# A minibinder on the surface of chorismate lyase

The surface we are looking at belongs to chorismate lyase, where residues near the start of the chain lie alongside strands and loops from much further on. A helical minibinder covers it, mainly with its third helix.

Here is the target: MLQRIAPLPVSAEAFTDPRTRALLSHPGSTTCLLEHLLNDRLTVSALEVSRAAVGRTCPEAAAPLGLPADAPVLVRRTTLGIARRHVSRNLVLAPLGRLPWAERLLRSCAAPLGPQLPQPHHRRPLGLGVDAWSPGRAAACRWYLIIDPGSAQPALFIRETFNPQLFDPATSSRSPMESA

And here is the starting binder: SEEVQRLLARVAEKEGPRVERRRRERGIPGEPTIAELLAEVRRESPGGPRRQLLMAAARVLYAEVVEEDPDDSELIEVFEELLAIAEAEQAAAA

Predicted complex (target, then binder):
């Protein structure tokens, strides 16, 4: 069985759709930008919190969080939407036992997480790439850290994956094998 | 090369039933197949950002197929061989 594979990082210029590229390169709140682009308010349509080993759930998060692969993390998965449309899926990891505010946030926050992050905080970009959205459909994604200002430790690892019907990853190709 | 073309044809053959089912169910194709993505990888310059994106997308779709049919060892082997060829070319170009 194939394990969860770490995504390959891709530069922003690979994403030829300018709206997608602007979203992936945005330095501020993803929630605020999405609400502006879509002219509506984002809500949480699905929410799950669990515990897992970082390497089994999200191997690319282990080193940035300073964790061995078998270290336990709190895992928060959300789907954000507007009306009846899913807009993004988000994965957030917090190391257990490191920062009580980060664990409380993941366990208790029922709203989009970005606006609920403590201020000030530092976002540290890590990568851009693609991830699965639905069967046969890849979607643009990005991942980054939230750094705790008091301790300078990584508090959260965040991966955001965006609905490809709204934010085209531009991975469509000609059909050379079928048309040749 | 001829070897790469044979491997691409093999991937297209192995994924065919899934692709046909999806096209019937959806009516309008817009989603690439693994074979289409890997063929486009072959046309892109090694080291380029578009090639990296296409390889990443092919991996995502491949992981889906393996999850559905983990016992299809031939598809797994052909895909991994094609990826290994592409990765070696990437490394040589760097």
């Amino acid at each position: 069985m194939l394990q969860r594979i770490a995504p390959l990082p891709v530069s922003a210029e690979a994403f030829t759709d300018p709206r997608t590229r602007a979203l992936l390169s945005h330095p501020g709140s993803t929630t605020c930008l999405l609400e502006h682009l879509l002219n509506d308010r984002l809500t949480v349509s699905a929410l799950e919190v669990s515990r897992a080993a970082v390497g089994r759930t999200c191997p690319e998060a282990a080193a940035p969080l300073g964790l061995p692969a078998d270290a336990p993390v709190l895992v928060r998965r959300t789907t954000l939407g507007i009306a009846r449309r899913h807009v993004s899926r988000n994965l957030v990891l917090a190391p257990l036992g490191r920062l009580p505010w980060a664990e409380r946030l993941l366990r208790s926050c029922a709203a989009p997480l970005g606006p609920q992050l403590p201020q000030p905080h530092h976002r540290r970009p890590l990568g851009l790439g693609v991830d699965a959205w639905s069967p046969g459909r890849a979607a643009a994604c990005r991942w980054y850290l939230i750094i705790d200002p008091g301790s300078a430790q990584p508090a959260l690892f965040i991966r955001e994956t965006f609905n490809p019907q709204l934010f085209d990853p531009a991975t469509s190709s000609r059909s050379p094998m079928e048309s040749a | 090369s001829e070897e790469v073309q044979r491997l691409l044809a093999r991937v297209a053959e192995k994924e065919g039933p899934r692709v046909e089912r999806r096209r019937r169910e959806r009516g309008i194709p817009g989603e690439p197949t693994i074979a289409e993505l890997l063929a486009e990888v072959r046309r892109e310059s090694p080291g380029g950002p578009r090639r990296q994106l296409l390889m990443a997308a092919a991996r995502v779709l491949y992981a889906e197929v393996v999850e559905e049919d983990p016992d299809d060892s031939e598809l797994i082997e052909v895909f991994e061989e094609l990826l290994a060829i592409a990765e070696a070319e990437q490394a040589a170009a760097a």

All the structures and binding effects we discuss are computed; none is measured. Each variant changes the running best binder and is compared with it.

## 1. Position 59

We begin with R to N at position 59, in the third helix, where arginine grazes target I5, A6 and L8. The change is predicted to reduce affinity, so we keep the starting design. The variant cannot be placed reliably; perhaps arginine's long arm covers this hydrophobic edge better.

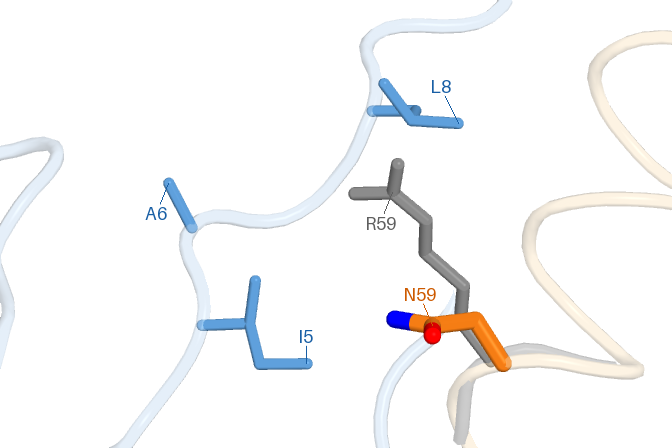
R (gray) to N (orange) at position 59, overlaid on the earlier pose, with target I5, A6 and L8 (blue). The close-ups each come from a single predicted structure, whose polar contacts are dashed; the discussion ignores those that don't recur across predictions.

## 2. Position 29

Next comes P to T at position 29, a loop residue without lasting target contact. The model flags a possible affinity gain, and we carry it forward. Threonine makes no lasting contact either. The binder shifts on the target, but the contacts offer no explanation.

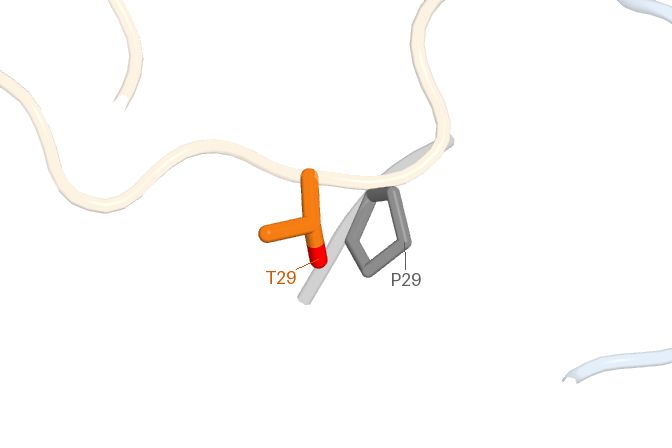
P to T at position 29, with no target residue close enough to show.

## 3. Positions 57, 72 and 79

Now we combine A to M at position 57, D to N at position 72 and F to L at position 79. Only A57, in the third helix, touches the target, at T171. The predicted hold is tighter, and all three stay. M57 lies against target V130, A138 and A170, while binder L53 and L54 leave target T171. Methionine plausibly fills hydrophobic space beyond alanine's reach, though its contribution is not isolated.

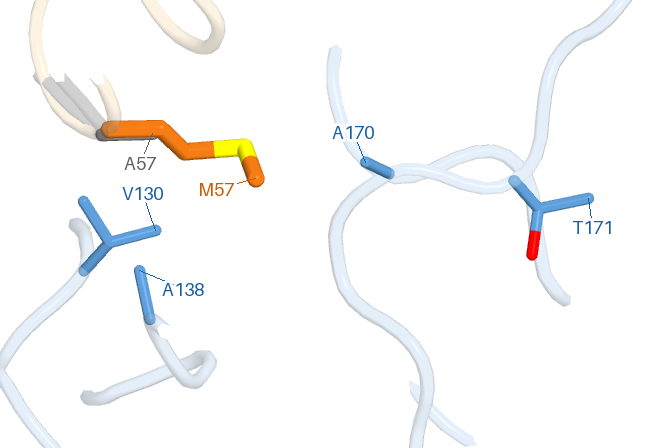
A to M at position 57, with target V130, A138, A170 and T171.

## 4. Position 50

Consider R to E at position 50, early in the third helix, where arginine brushes target A14 and A170 through S172. In this model, the binder appears worse at binding, so arginine stays. Glutamate finds no steady partner, and binder R22 loses its hydrogen bond to the backbone of target P135. Backbone carbonyls near position 50 may prefer a hydrogen-bond donor to a negative charge.

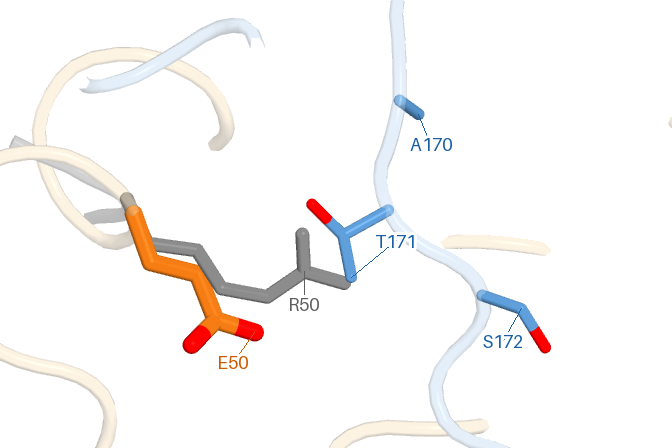
R to E at position 50, with target A170, T171 and S172.

## 5. Positions 57 and 59

Here we pair M to E at position 57 with R to Y at position 59. Methionine contacts target V130, A138 and A170; arginine rests on target L8. The variant is expected to bind far less tightly and is dropped. No dependable pose emerges. Burying glutamate among nonpolar groups is probably costly, but tyrosine may share the blame.

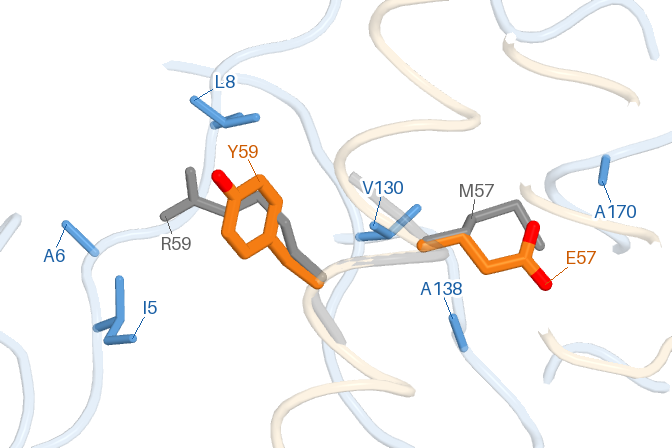
M to E at position 57 and R to Y at position 59, overlaid on the earlier pose, with target L8, V130, A138 and A170.

## 6. Position 53

Take L to G at position 53, in the third helix, where leucine nestles against target V10, A14 and F15. The computed outcome is a large loss of engagement, so leucine stays. The binder's placement becomes uncertain. Glycine likely leaves this hydrophobic patch uncovered and may loosen the helix.

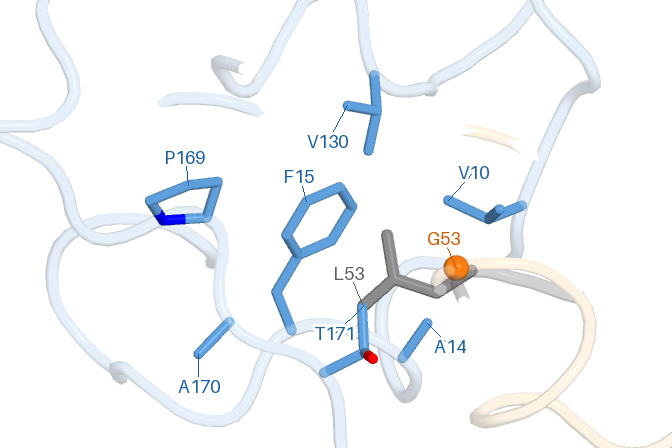
L to G at position 53, with target V10, A14 and F15.

## 7. Positions 29, 64 and 80

This variant has T to P at position 29, E to Q at position 64 and E to R at position 80. Only E64, in the third helix, engages the target, touching P135 and hydrogen-bonding to the G136 backbone. The set is predicted to be roughly affinity-neutral, and the running best stands. Q64 bonds to the backbone of target S134 and G136, suggesting that charge is dispensable here, although the changes could offset one another.

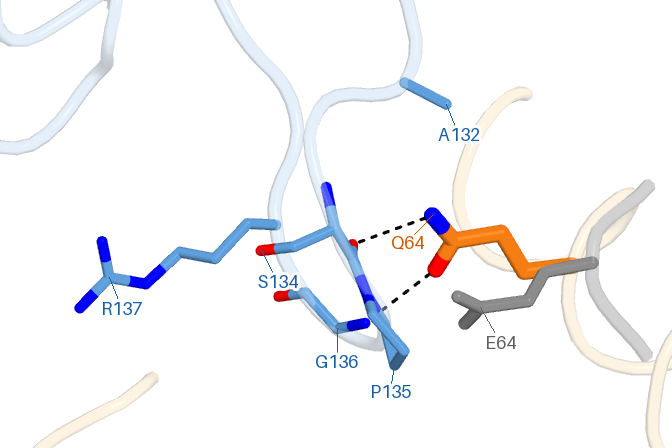
E to Q at position 64, with target S134, P135 and G136.

## 8. Position 53

Now try L to R at position 53, replacing the leucine against target V10, A14 and F15. The model flags a possible large affinity loss, and we keep leucine. There is no trustworthy pose; arginine has length, but its charged tip probably suits this nonpolar patch poorly.

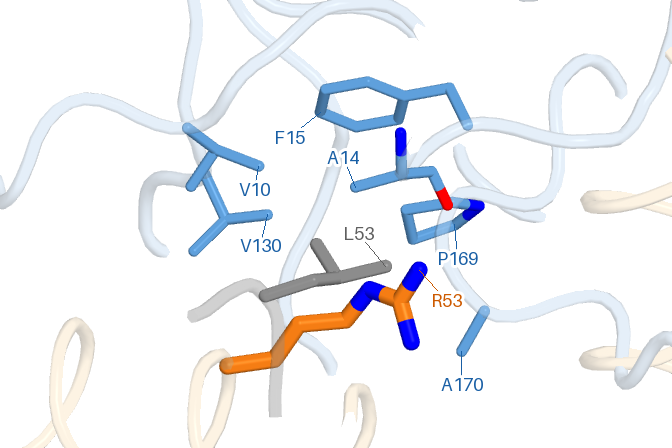
L to R at position 53, overlaid on the earlier pose, with target V10, A14 and F15.

## 9. Positions 18, 48 and 73

We turn to R to Y at position 18, G to S at position 48 and S to R at position 73. These sit in the first helix, a loop and the fourth helix, none steadily touching the target. The modelled hold is tighter, and all are kept. The new residues form no lasting contacts either, leaving the gain unexplained.

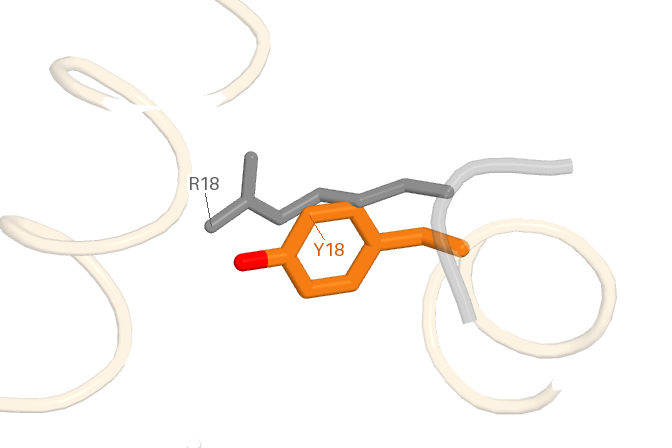
R to Y at position 18, with no target residue close enough to show.

## 10. Position 42

Next is R to M at position 42, a second-helix residue without persistent target contact. In this model, the binder appears much worse at binding, so arginine remains. Methionine also stays off the target, but the binder moves and its E31 loses contact with target G136. The effect may be indirect, through the binder's own shape.

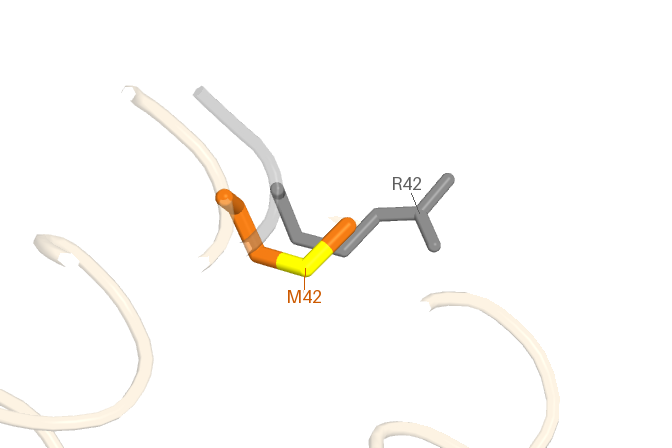
R to M at position 42, with no target residue within drawing range.

## 11. Positions 30 and 41

Here we have G to Y at position 30 and V to A at position 41. The loop glycine skims target R137; the second-helix valine has no steady target partner. The variant is expected to bind more tightly, and both changes stay. Y30 rests on target G136, binder A63 meets target I5, and binder E67 forms a salt bridge with target R4, while binder R22 and E31 lose contacts. The ring may suit the exposed backbone at G136, but neither change is tested alone.

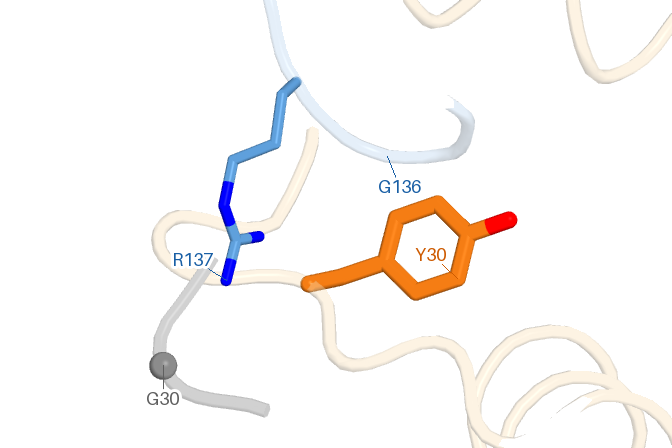
G to Y at position 30, the old binder overlaid on the new pose, with target G136 and R137.

## 12. Positions 30, 53 and 67

Now combine Y to G at position 30, L to W at position 53 and E to W at position 67. On the target, tyrosine touches G136, leucine covers V10, A14, F15 and P169, and glutamate pairs with R4. The computed outcome is a loss of engagement, so none is kept. W53 reaches further, to target V130, A170 and T171, and W67 meets target L2. However, the tyrosine contact and salt bridge vanish, and binder M57 leaves target P169 and A170. W53 may crowd M57, though any of these losses could matter.

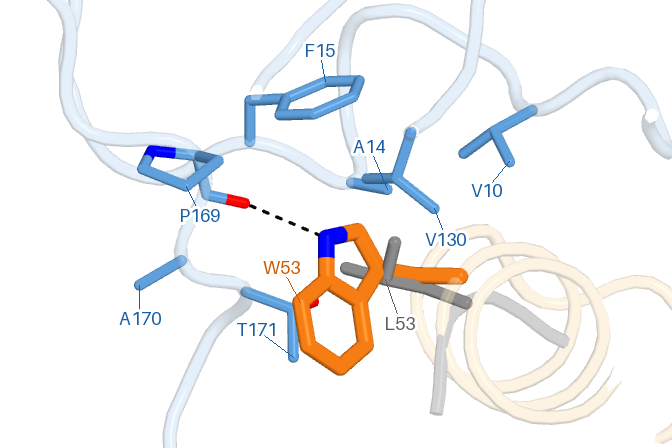
L to W at position 53, with target V10, A14, F15, V130 and P169.

## 13. Positions 30 and 60

This variant joins Y to N at position 30 with V to L at position 60. Tyrosine touches target G136; the third-helix valine sits against target D131, A132 and A138. The pair is predicted to reduce affinity and is discarded. N30 loses contact, while L60 trades target A132 and A138 for I5, L8 and V130. Binder T29 also loses a backbone hydrogen bond to target R137. A weaker grip around that part of the target may be responsible.

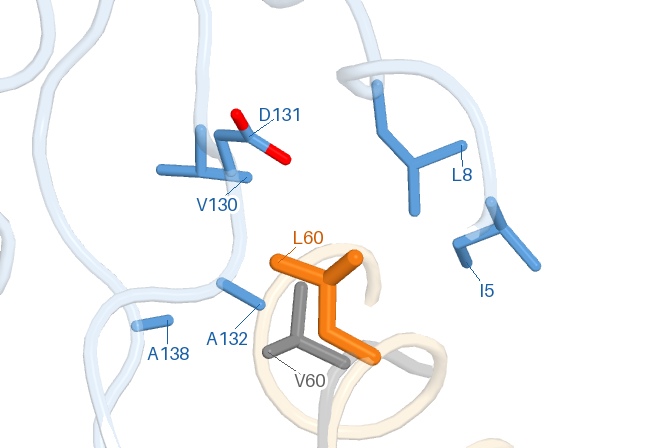
V to L at position 60, with target I5, L8, V130, D131, A132 and A138.

## 14. Positions 52 and 54

Consider Q to N at position 52 and L to Y at position 54, both in the third helix. Glutamine grazes target V10 and S11, and leucine grazes target A170. The model flags possibly unchanged affinity, and the running best stands. Both replacements still touch only lightly, which may explain the tolerance. Elsewhere, binder R50 engages target A14, while the salt bridge to target R4 disappears.

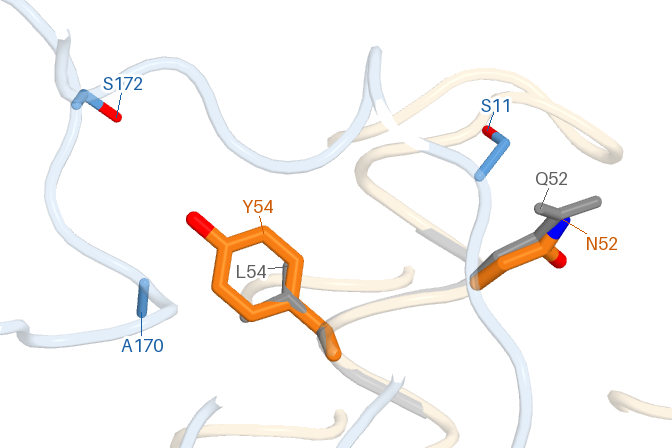
Q to N at position 52 and L to Y at position 54, with target S11, A170 and S172.

## 15. Positions 30 and 53

Take Y to G at position 30 with L to A at position 53. Tyrosine lies on target G136, and leucine on target V10, A14, F15 and P169. The predicted hold is far looser, and neither change stays. The binder cannot be placed with confidence. Alanine is probably too short for the patch, and removing the ring may add to the cost.

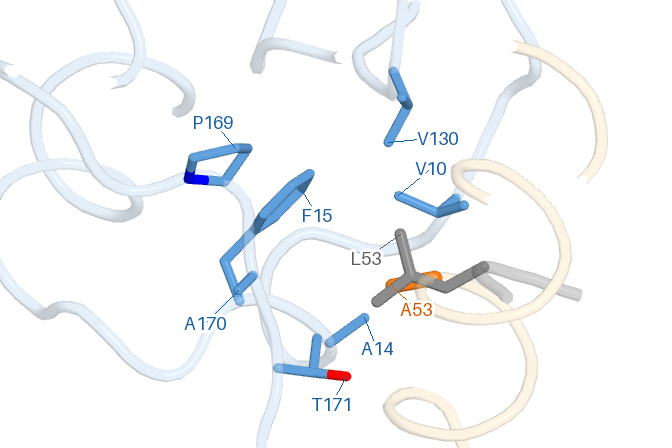
L to A at position 53, with target V10, A14, F15 and P169.

## What this target wants

The overall best is variant 11, which also carries the changes from variants 2, 3 and 9. Its interface is confidently modelled, and it is predicted to bind far better than the start.

Here is its sequence: SEEVQRLLARVAEKEGPYVERRRRERGITYEPTIAELLAEARRESPGSPRRQLLMAMARVLYAEVVEEDPDNRELIEVLEELLAIAEAEQAAAA

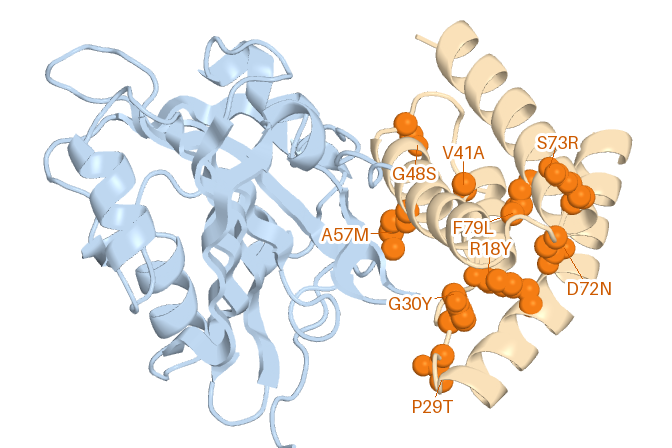
The final complex, with the target pale blue, the binder pale orange and side chains that differ from the start as orange spheres.

The predictions favor a helix with a well-fitted hydrophobic face: binder L53 on target V10, A14, F15 and P169; binder M57 on target A138, P169 and A170; and binder V60 on target D131, A132 and A138. The evidence is clearest for leucine at 53.

Around that face, they favor arginines at binder positions 50 and 59, and a hydrogen-bonding side chain at 64 for the target's G136 backbone. Threonine at binder position 29 and probably an aromatic ring at 30 suit the loop beside target G136 and R137. Binder R42 is worth keeping despite its lack of direct contact.

They argue against tiny or charged residues at binder position 53 and glutamate at 50. More tentatively, because those changes come with others, they disfavor charge at 57 and extra bulk at 53 or 60.